Binder Design Against a Lactobacillus DUF2187 Protein

The surface covered by this 85-residue minibinder is a patch of strands, loops and a short helical stretch on a DUF2187 domain-containing protein from Lactobacillus. All structures here are computed rather than measured, so every effect on binding is a prediction.

Target sequence: MAGYSSHKLTDITVNEKNSAFEVGDMVHVVKEHALPNFDGKIEKKYTNSALVAFKPGAKISQQMFEDFNGHYVVNYDKLKVIAE

Starting binder: MERRVKLKFGDFSVEVEDSEKESDDNYLVRLEQRDKNGKVIGVGQFSLNLEDLYEAIKDFLKTMGLTEEEADEFAKAIIKAIKKQ

Structure prediction before any mutation:
């Protein structure tokens, strides 16, 4: 127990990595093994990873979008929040 | 070929690698959905610790058309197989 201020989490254990991200955040996905760098939106958080929704674009072909059903689960270590 | 976790559930198959890249119980899991002709029509890929895998796999399978019960059954089987390594 790292003494986080949250005392009741419904789905995940809060840690320093996951507290940096919220559902709905736009993120860069970087250095993922099987994919080029791309942008997406966090749809759901887990303790160490997030489900990221994405669309086809300059980096993600239509075929890749269809193959992954527009979703990818990726560790927070490979995400960076896009500041708007 | 030391990756021996390979499972099938209906149109879905899974392969799991035990990657030493992060050594925090991370597993690289690749799910594939194939049509009747064997063509891949869906892919899921997860590099997660074991506790995240169950919920992430279950959620993903449901988005690909499995019922809650089917997704739960397959996700549990995958976790059991990984623990057996």
């Amino acid at each position: 127990m790292a003494g986080y201020s949250s005392h009741k989490l419904t789905d995940i254990t809060v840690n320093e990595k996951n507290s940096a991200f919220e559902v709905g955040d736009m993120v860069h996905v970087v250095k993922e093994h099987a994919l080029p760098n791309f942008d997406g939106k966090i749809e759901k958080k887990y303790t160490n990873s997030a489900l990221v929704a994405f669309k086809p674009g300059a980096k993600i072909s239509q075929q890749m979008f269809e193959d992954f059903n527009g979703h990818y689960v990726v560790n927070y270590d490979k995400l960076k929040v896009i500041a708007e | 070929m030391e990756r021996r976790v390979k499972l099938k559930f209906g149109d879905f198959s899974v392969e799991v690698e035990d990657s030493e890249k992060e050594s925090d119980d991370n597993y690289l899991v690749r799910l594939e959905q194939r049509d009747k002709n064997g063509k891949v029509i869906g892919v899921g890929q997860f590099s997660l610790n074991l506790e995240d895998l169950y919920e992430a796999i279950k959620d993903f399978l449901k988005t690909m058309g499995l019922t809650e019960e089917e997704a739960d059954e397959f996700a549990k089987a995958i976790i059991k197989a990984i623990k057996k390594q």

Initially, the binder's first helix lies against target K44, Y46 and the T47 to S49 turn, its fourth strand meets target V73, and the preceding loop reaches target D67 and F68. Each mutant carries substitutions in the binder and is compared with the parent, meaning the best design so far.

1. Does G42A improve binding, or is it a liability? Result: It is a predicted liability. Binder G42 sits in a loop and only grazes target D67, and with alanine the binder's placement becomes uncertain. Glycine may allow a backbone shape that this parent needs, but so faint a contact explains little.

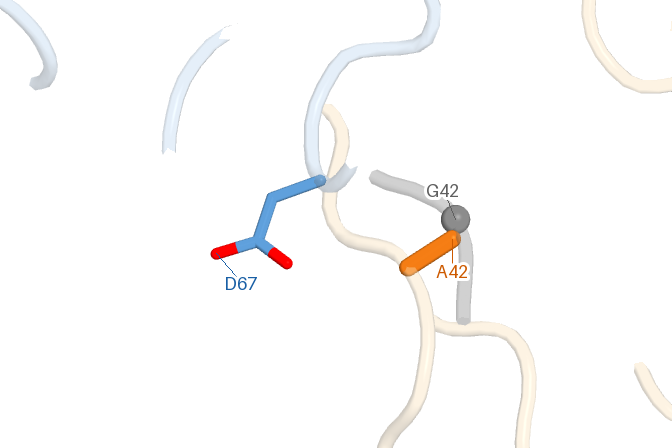
G42A beside target D67, with old side chains in gray, new ones in orange and target residues in blue. Throughout, dashed lines are the polar contacts of just the one model drawn; only those that persist from model to model count as bonds in the text.

2. Would a mutant with E22K and A56M lose its grip on the target? Result: Yes, its modelled grip loosens greatly. Binder E22, in a loop, hardly reaches target K78, whereas A56, in the first helix, nestles against target Y46 and V73. The mutant cannot be placed reliably. Methionine probably crowds a space suited to alanine, although the charge reversal may contribute.

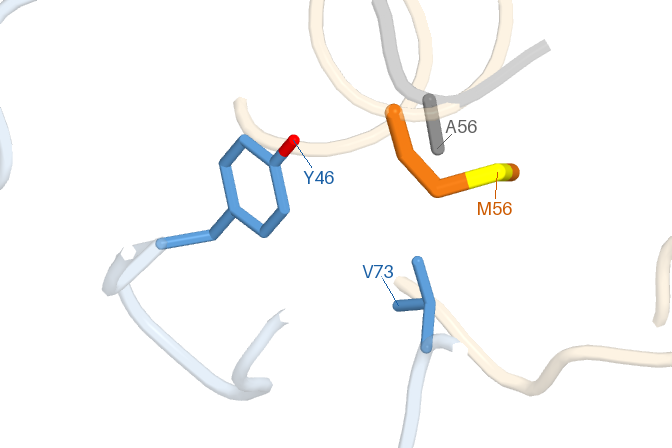
A56M with target Y46 and V73.

3. With I41Q and L48N in the binder, would the complex be more or less stable? Result: Far less stable, by prediction. Binder I41 is a loop residue skimming target E66 and D67, while L48, on the fourth strand, rests on target V73. No dependable binding arrangement emerges. A polar amide may suit the greasy valine poorly, but neither substitution is tested alone.

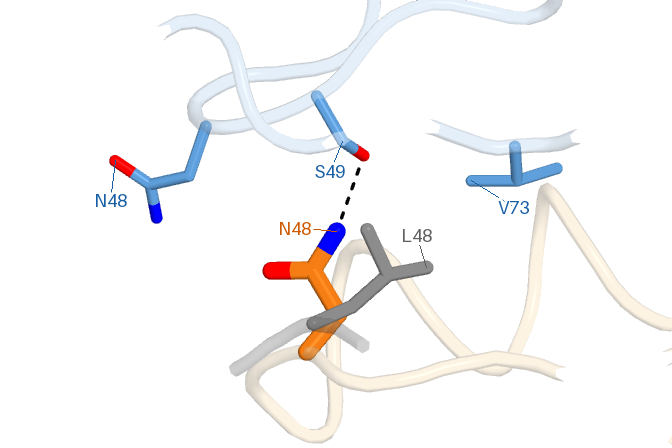
L48N with target N48, S49 and V73.

4. Is it true that the mutant with F46L and D59G outperforms the parent in binding? Result: No, it is expected to underperform by a wide margin. In the parent, binder F46 on the fourth strand touches target V73, and helical D59 forms a salt bridge with target K44 and a hydrogen bond to target Y46. The mutant's position is unresolved. Glycine can make neither bond and tends to weaken helices, a plausible cause alongside the loss of the aromatic ring.

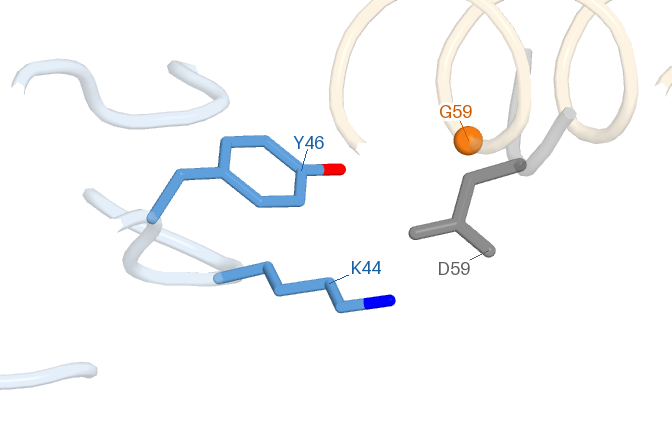
D59G with target K44 and Y46.

5. Does S47I help binding or hinder it? Result: It is predicted to help, and this mutant becomes the parent. Serine and isoleucine at this fourth-strand position both just brush target N75. The gains lie elsewhere: binder E51 now hydrogen bonds to target N48, and binder D59 packs against target Y46. Isoleucine's branched side chain favors strands, so it may steady the binding surface.

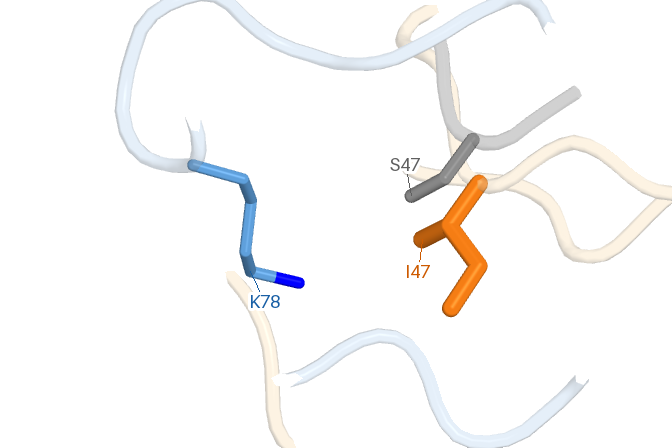
S47I with target K78.

6. If the I47A mutant were made, would its hold on the target slacken? Result: Yes, its computed hold weakens, so isoleucine stays. Alanine gives up even the faint touch on target N75. Like serine, it is small and less suited to a strand, which supports the inference that binder position 47 serves a structural role.

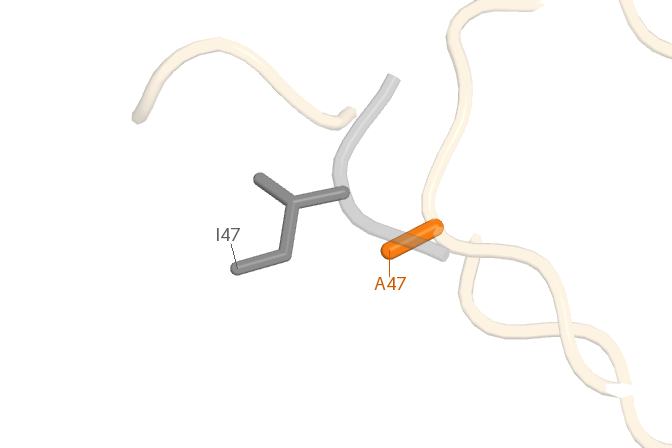
I47A, with no target residue close enough to draw.

7. Would D59E and F60Y together make the complex more or less stable? Result: Much less stable in the model. Both sit in the binder's first helix. E59 still touches target K44 but loses the salt bridge and the hydrogen bond to target Y46. Y60 keeps phenylalanine's contact with target H71 and adds a hydrogen bond to the backbone of target F68. Binder E51 also lets go of target N48. Glutamate's extra carbon may misplace the charge, though tyrosine could share the blame.

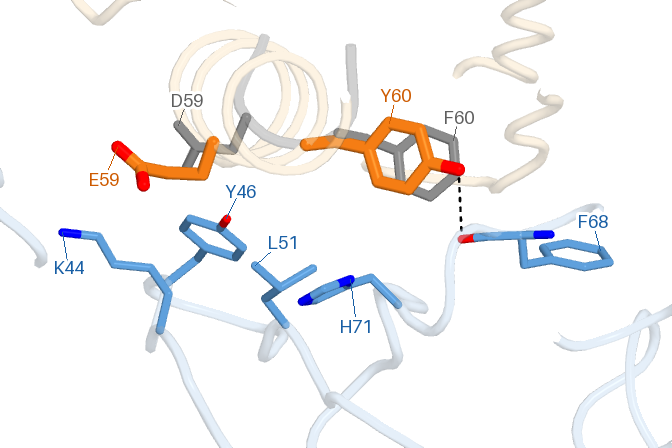
D59E and F60Y with target K44, Y46, L51, F68 and H71.

8. Is it fair to say that E69R outperforms the parent? Result: No, predicted binding is on par, and the parent is kept. Binder position 69, in the second helix, makes no lasting target contact with either charge, which probably explains the tolerance. Binder D59 loses its packing on target Y46 without evident cost.

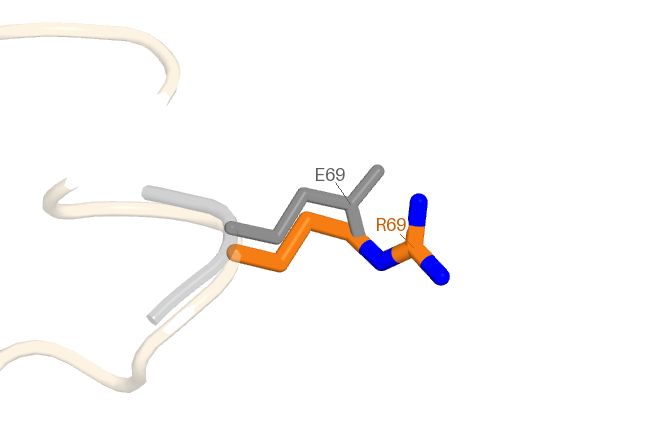
E69R, with no target residue within drawing range.

9. Do F60L and T63I improve binding, or are they a liability? Result: They improve predicted binding, and both are carried forward. Within the first helix, binder position 60 trades contact with target H71 for target V73. Binder T63 had a backbone hydrogen bond to target N69 and touched target H71; I63 packs against both and reaches target L51. More nonpolar surface plausibly suits this patch, but the credit belongs to the pair.

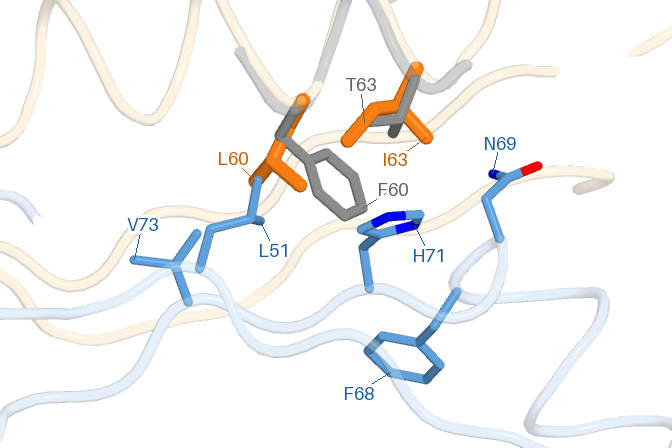
T63I and F60L with target L51, F68, N69, H71 and V73.

10. Would G10K cost the binder any grip? Result: No, its expected grip stays about the same, and the substitution is dropped. Neither glycine nor lysine in this binder loop engages the target consistently, so the new charge seems to lack a partner. Binder N49 loses its packing against target N48, with little effect.

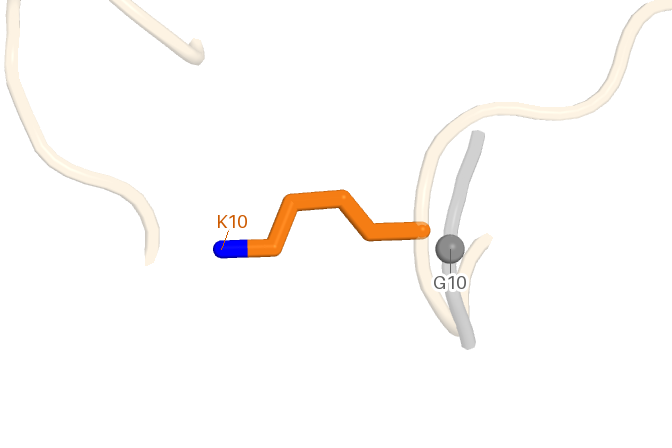
G10K, with no target residue near enough to show.

11. If G42R and V43H went into the binder, would the complex gain or lose stability? Result: It is predicted to lose stability. In the loop before the fourth strand, R42 turns a marginal contact with target N69 into a hydrogen bond. H43 hydrogen bonds to target D67, but valine's backbone-to-backbone bond with that residue disappears, as does its packing on target F68. The new polar bonds may be a poor exchange for the backbone pairing, or the loop may miss its glycine.

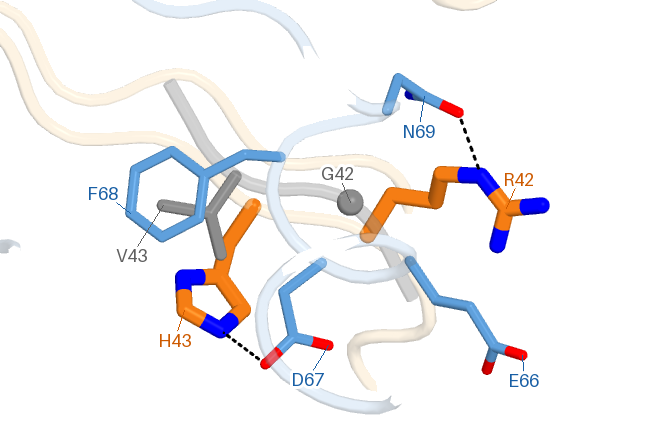
V43H and G42R with target E66, D67, F68 and N69.

12. Does the mutant with V43K and G44P outperform the parent? Result: No, their computed binding is comparable, so the parent stands. Binder K43 preserves the backbone pairing with target D67 but leaves target F68. P44 now touches that ring, where glycine had no steady contact, and binder F46 gains target F68 and Y72. Losses and gains may cancel here.

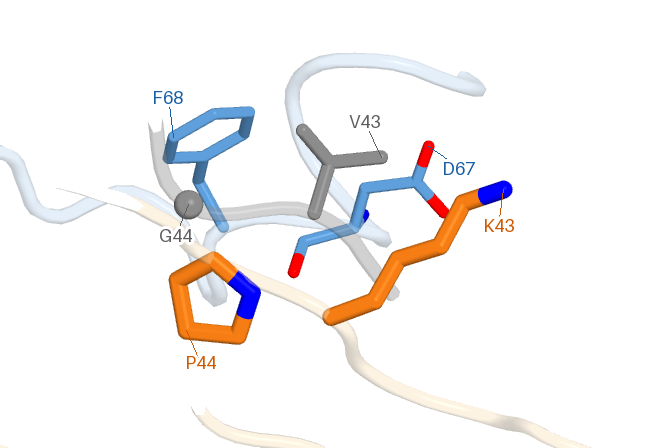
V43K and G44P with target D67 and F68.

13. Are L48F and D59E an asset or a liability? Result: A liability, as modelled. Binder F48 rests on target V73 just as leucine does. E59, however, loses the salt bridge to target K44 and the hydrogen bond to target Y46, merely skimming target Y46 and L51. Binder E51 again releases target N48. Both glutamate mutants break the same bonds, suggesting that aspartate's shorter reach matters.

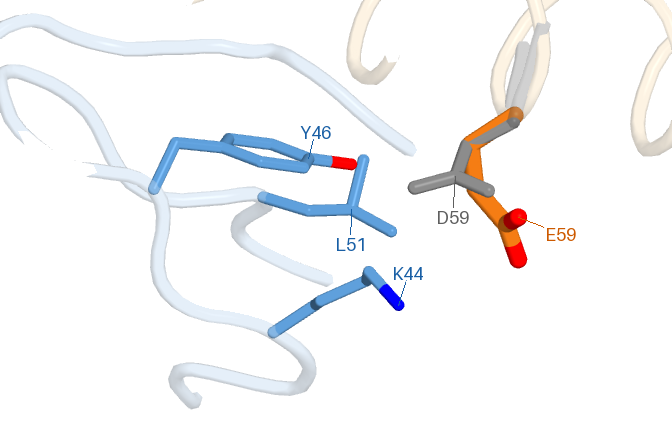
D59E with target K44, Y46 and L51.

14. Would a binder with F46Q and E51I lose grip? Result: Yes, its grip is predicted to loosen. Binder Q46 keeps contact with target V73 and adds target Y72, but offers a polar amide in place of a ring. In the first helix, I51 still touches target T47 yet cannot make glutamate's hydrogen bonds to target T47 and N48. Either mismatch could be responsible.

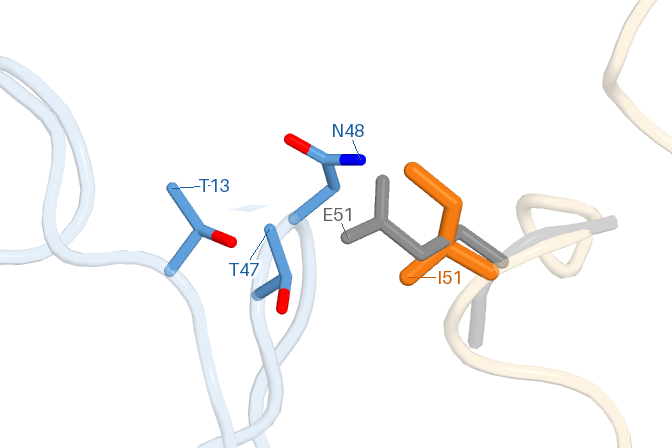
E51I with target T13, T47 and N48.

15. With L48G and E51Q, would the complex be more or less stable? Result: About equally stable by computation, and neither is retained. Binder G48 abandons target V73 and only grazes target N75, while Q51 keeps the hydrogen bond to target N48 but not T47. Binder Q45 gains a backbone pairing with target V73, and binder I47 reaches target E32. This rearrangement may compensate, and it shows that leucine at binder position 48 is not indispensable.

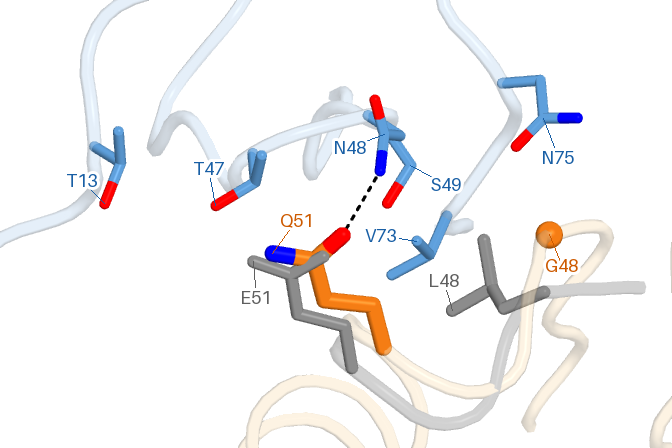
E51Q and L48G with target T13, T47, N48, S49, V73 and N75.

16. Is it true that the mutant with I41V and N49D binds better than the parent? Result: No, expected performance is level, and the parent remains. Binder V41 skims target E66 and D67 as isoleucine does. In the loop after the fourth strand, binder D49 keeps asparagine's packing on target N48 and adds a hydrogen bond. That bond may gain little because it competes with water.

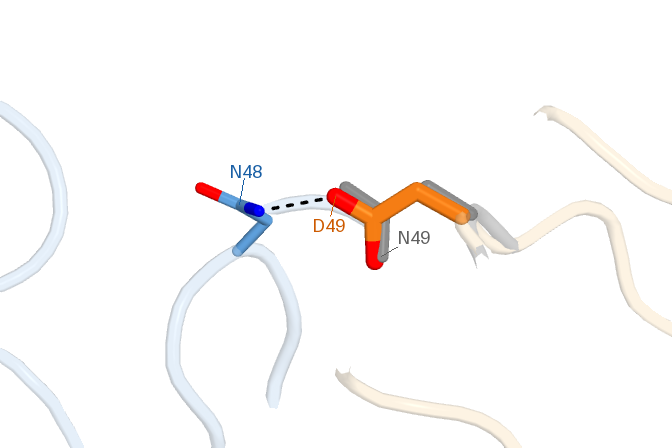
N49D with target N48.

17. Do G44P and L60N strengthen binding or weaken it? Result: They strengthen predicted binding, giving a new parent. Binder P44 takes up contact with target F68 as binder V43 relinquishes it. N60 gives up leucine's packing on target V73 and only lightly touches target L51, H71 and V73. Proline may stiffen the loop usefully, but its earlier pairing with V43K is neutral, and the contacts reveal no benefit from asparagine.

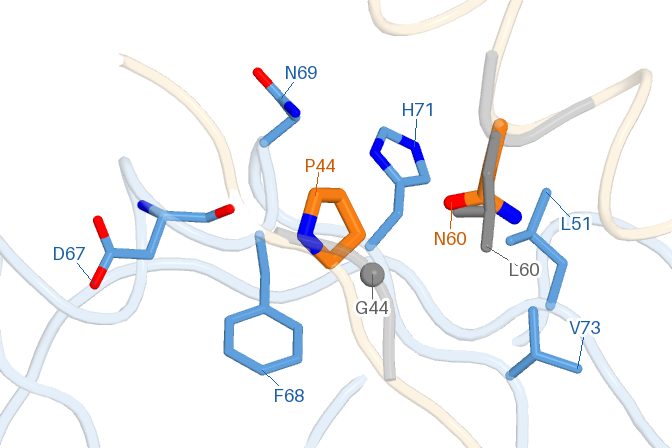
L60N and G44P with target L51, D67, F68, N69, H71 and V73.

18. Would Q33V and G42A loosen the binder's grip? Result: No, the modelled grip is essentially unchanged, and the parent is kept. Binder position 33, on the third strand, has no steady target contact either way, and A42 brushes target E66 and D67 as glycine does. Nearby contacts reshuffle, with binder Q45 switching its hydrogen bond from target H33 to Y72. G42A alone hurts the starting design, so its effect apparently depends on context.

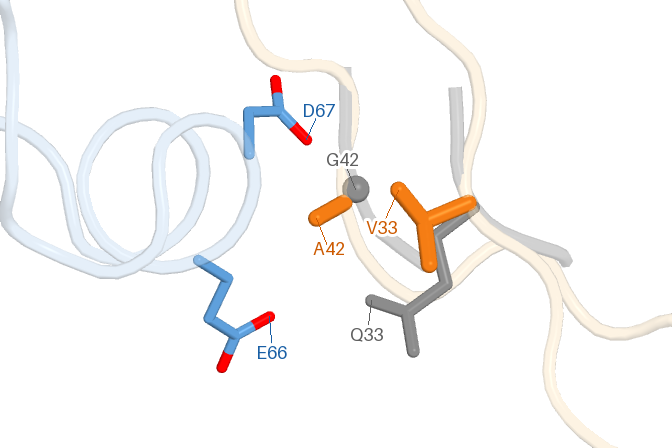
G42A and Q33V with target E66 and D67.

The best design overall is mutant 17, which differs from the start by G44P, S47I, F60N and T63I. Its interface is modelled with confidence, and its predicted binding is far better.

Final binder: MERRVKLKFGDFSVEVEDSEKESDDNYLVRLEQRDKNGKVIGVPQFILNLEDLYEAIKDNLKIMGLTEEEADEFAKAIIKAIKKQ

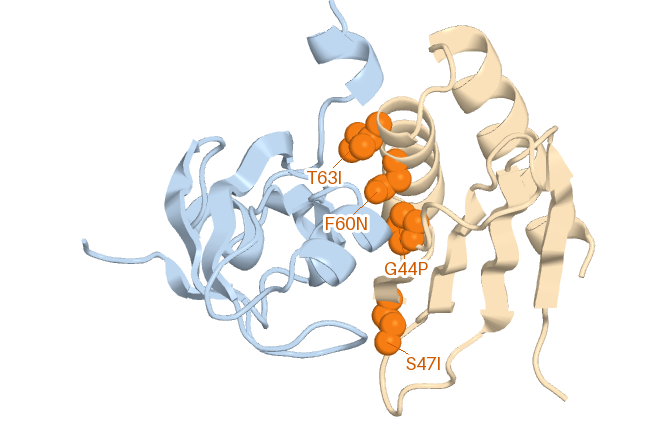
The final complex, with the target pale blue, the binder pale orange and side chains that differ from the start as orange spheres.

The predictions favor a polar anchor on the binder's first helix: aspartate at 59 for target K44 and Y46, and a hydrogen-bonding glutamate or glutamine at 51 for target N48. Binder D52, never varied, also bonds to the target's T47 to S49 turn. Nearby, they favor small alanine at binder 56 and nonpolar isoleucine at 63, against target L51 and H71, while binder 60 accepts leucine or asparagine.

Along the binder's strand and loop, the favored features are isoleucine at 47, phenylalanine at 46 against target Y72 and V73, proline at 44 against target F68, and backbone pairing between 43 and target D67. They argue against lengthening or removing binder D59, enlarging A56, shrinking I47, placing asparagine at 48 or making 51 nonpolar. Of these cautions, only the one for position 47 rests on a single substitution.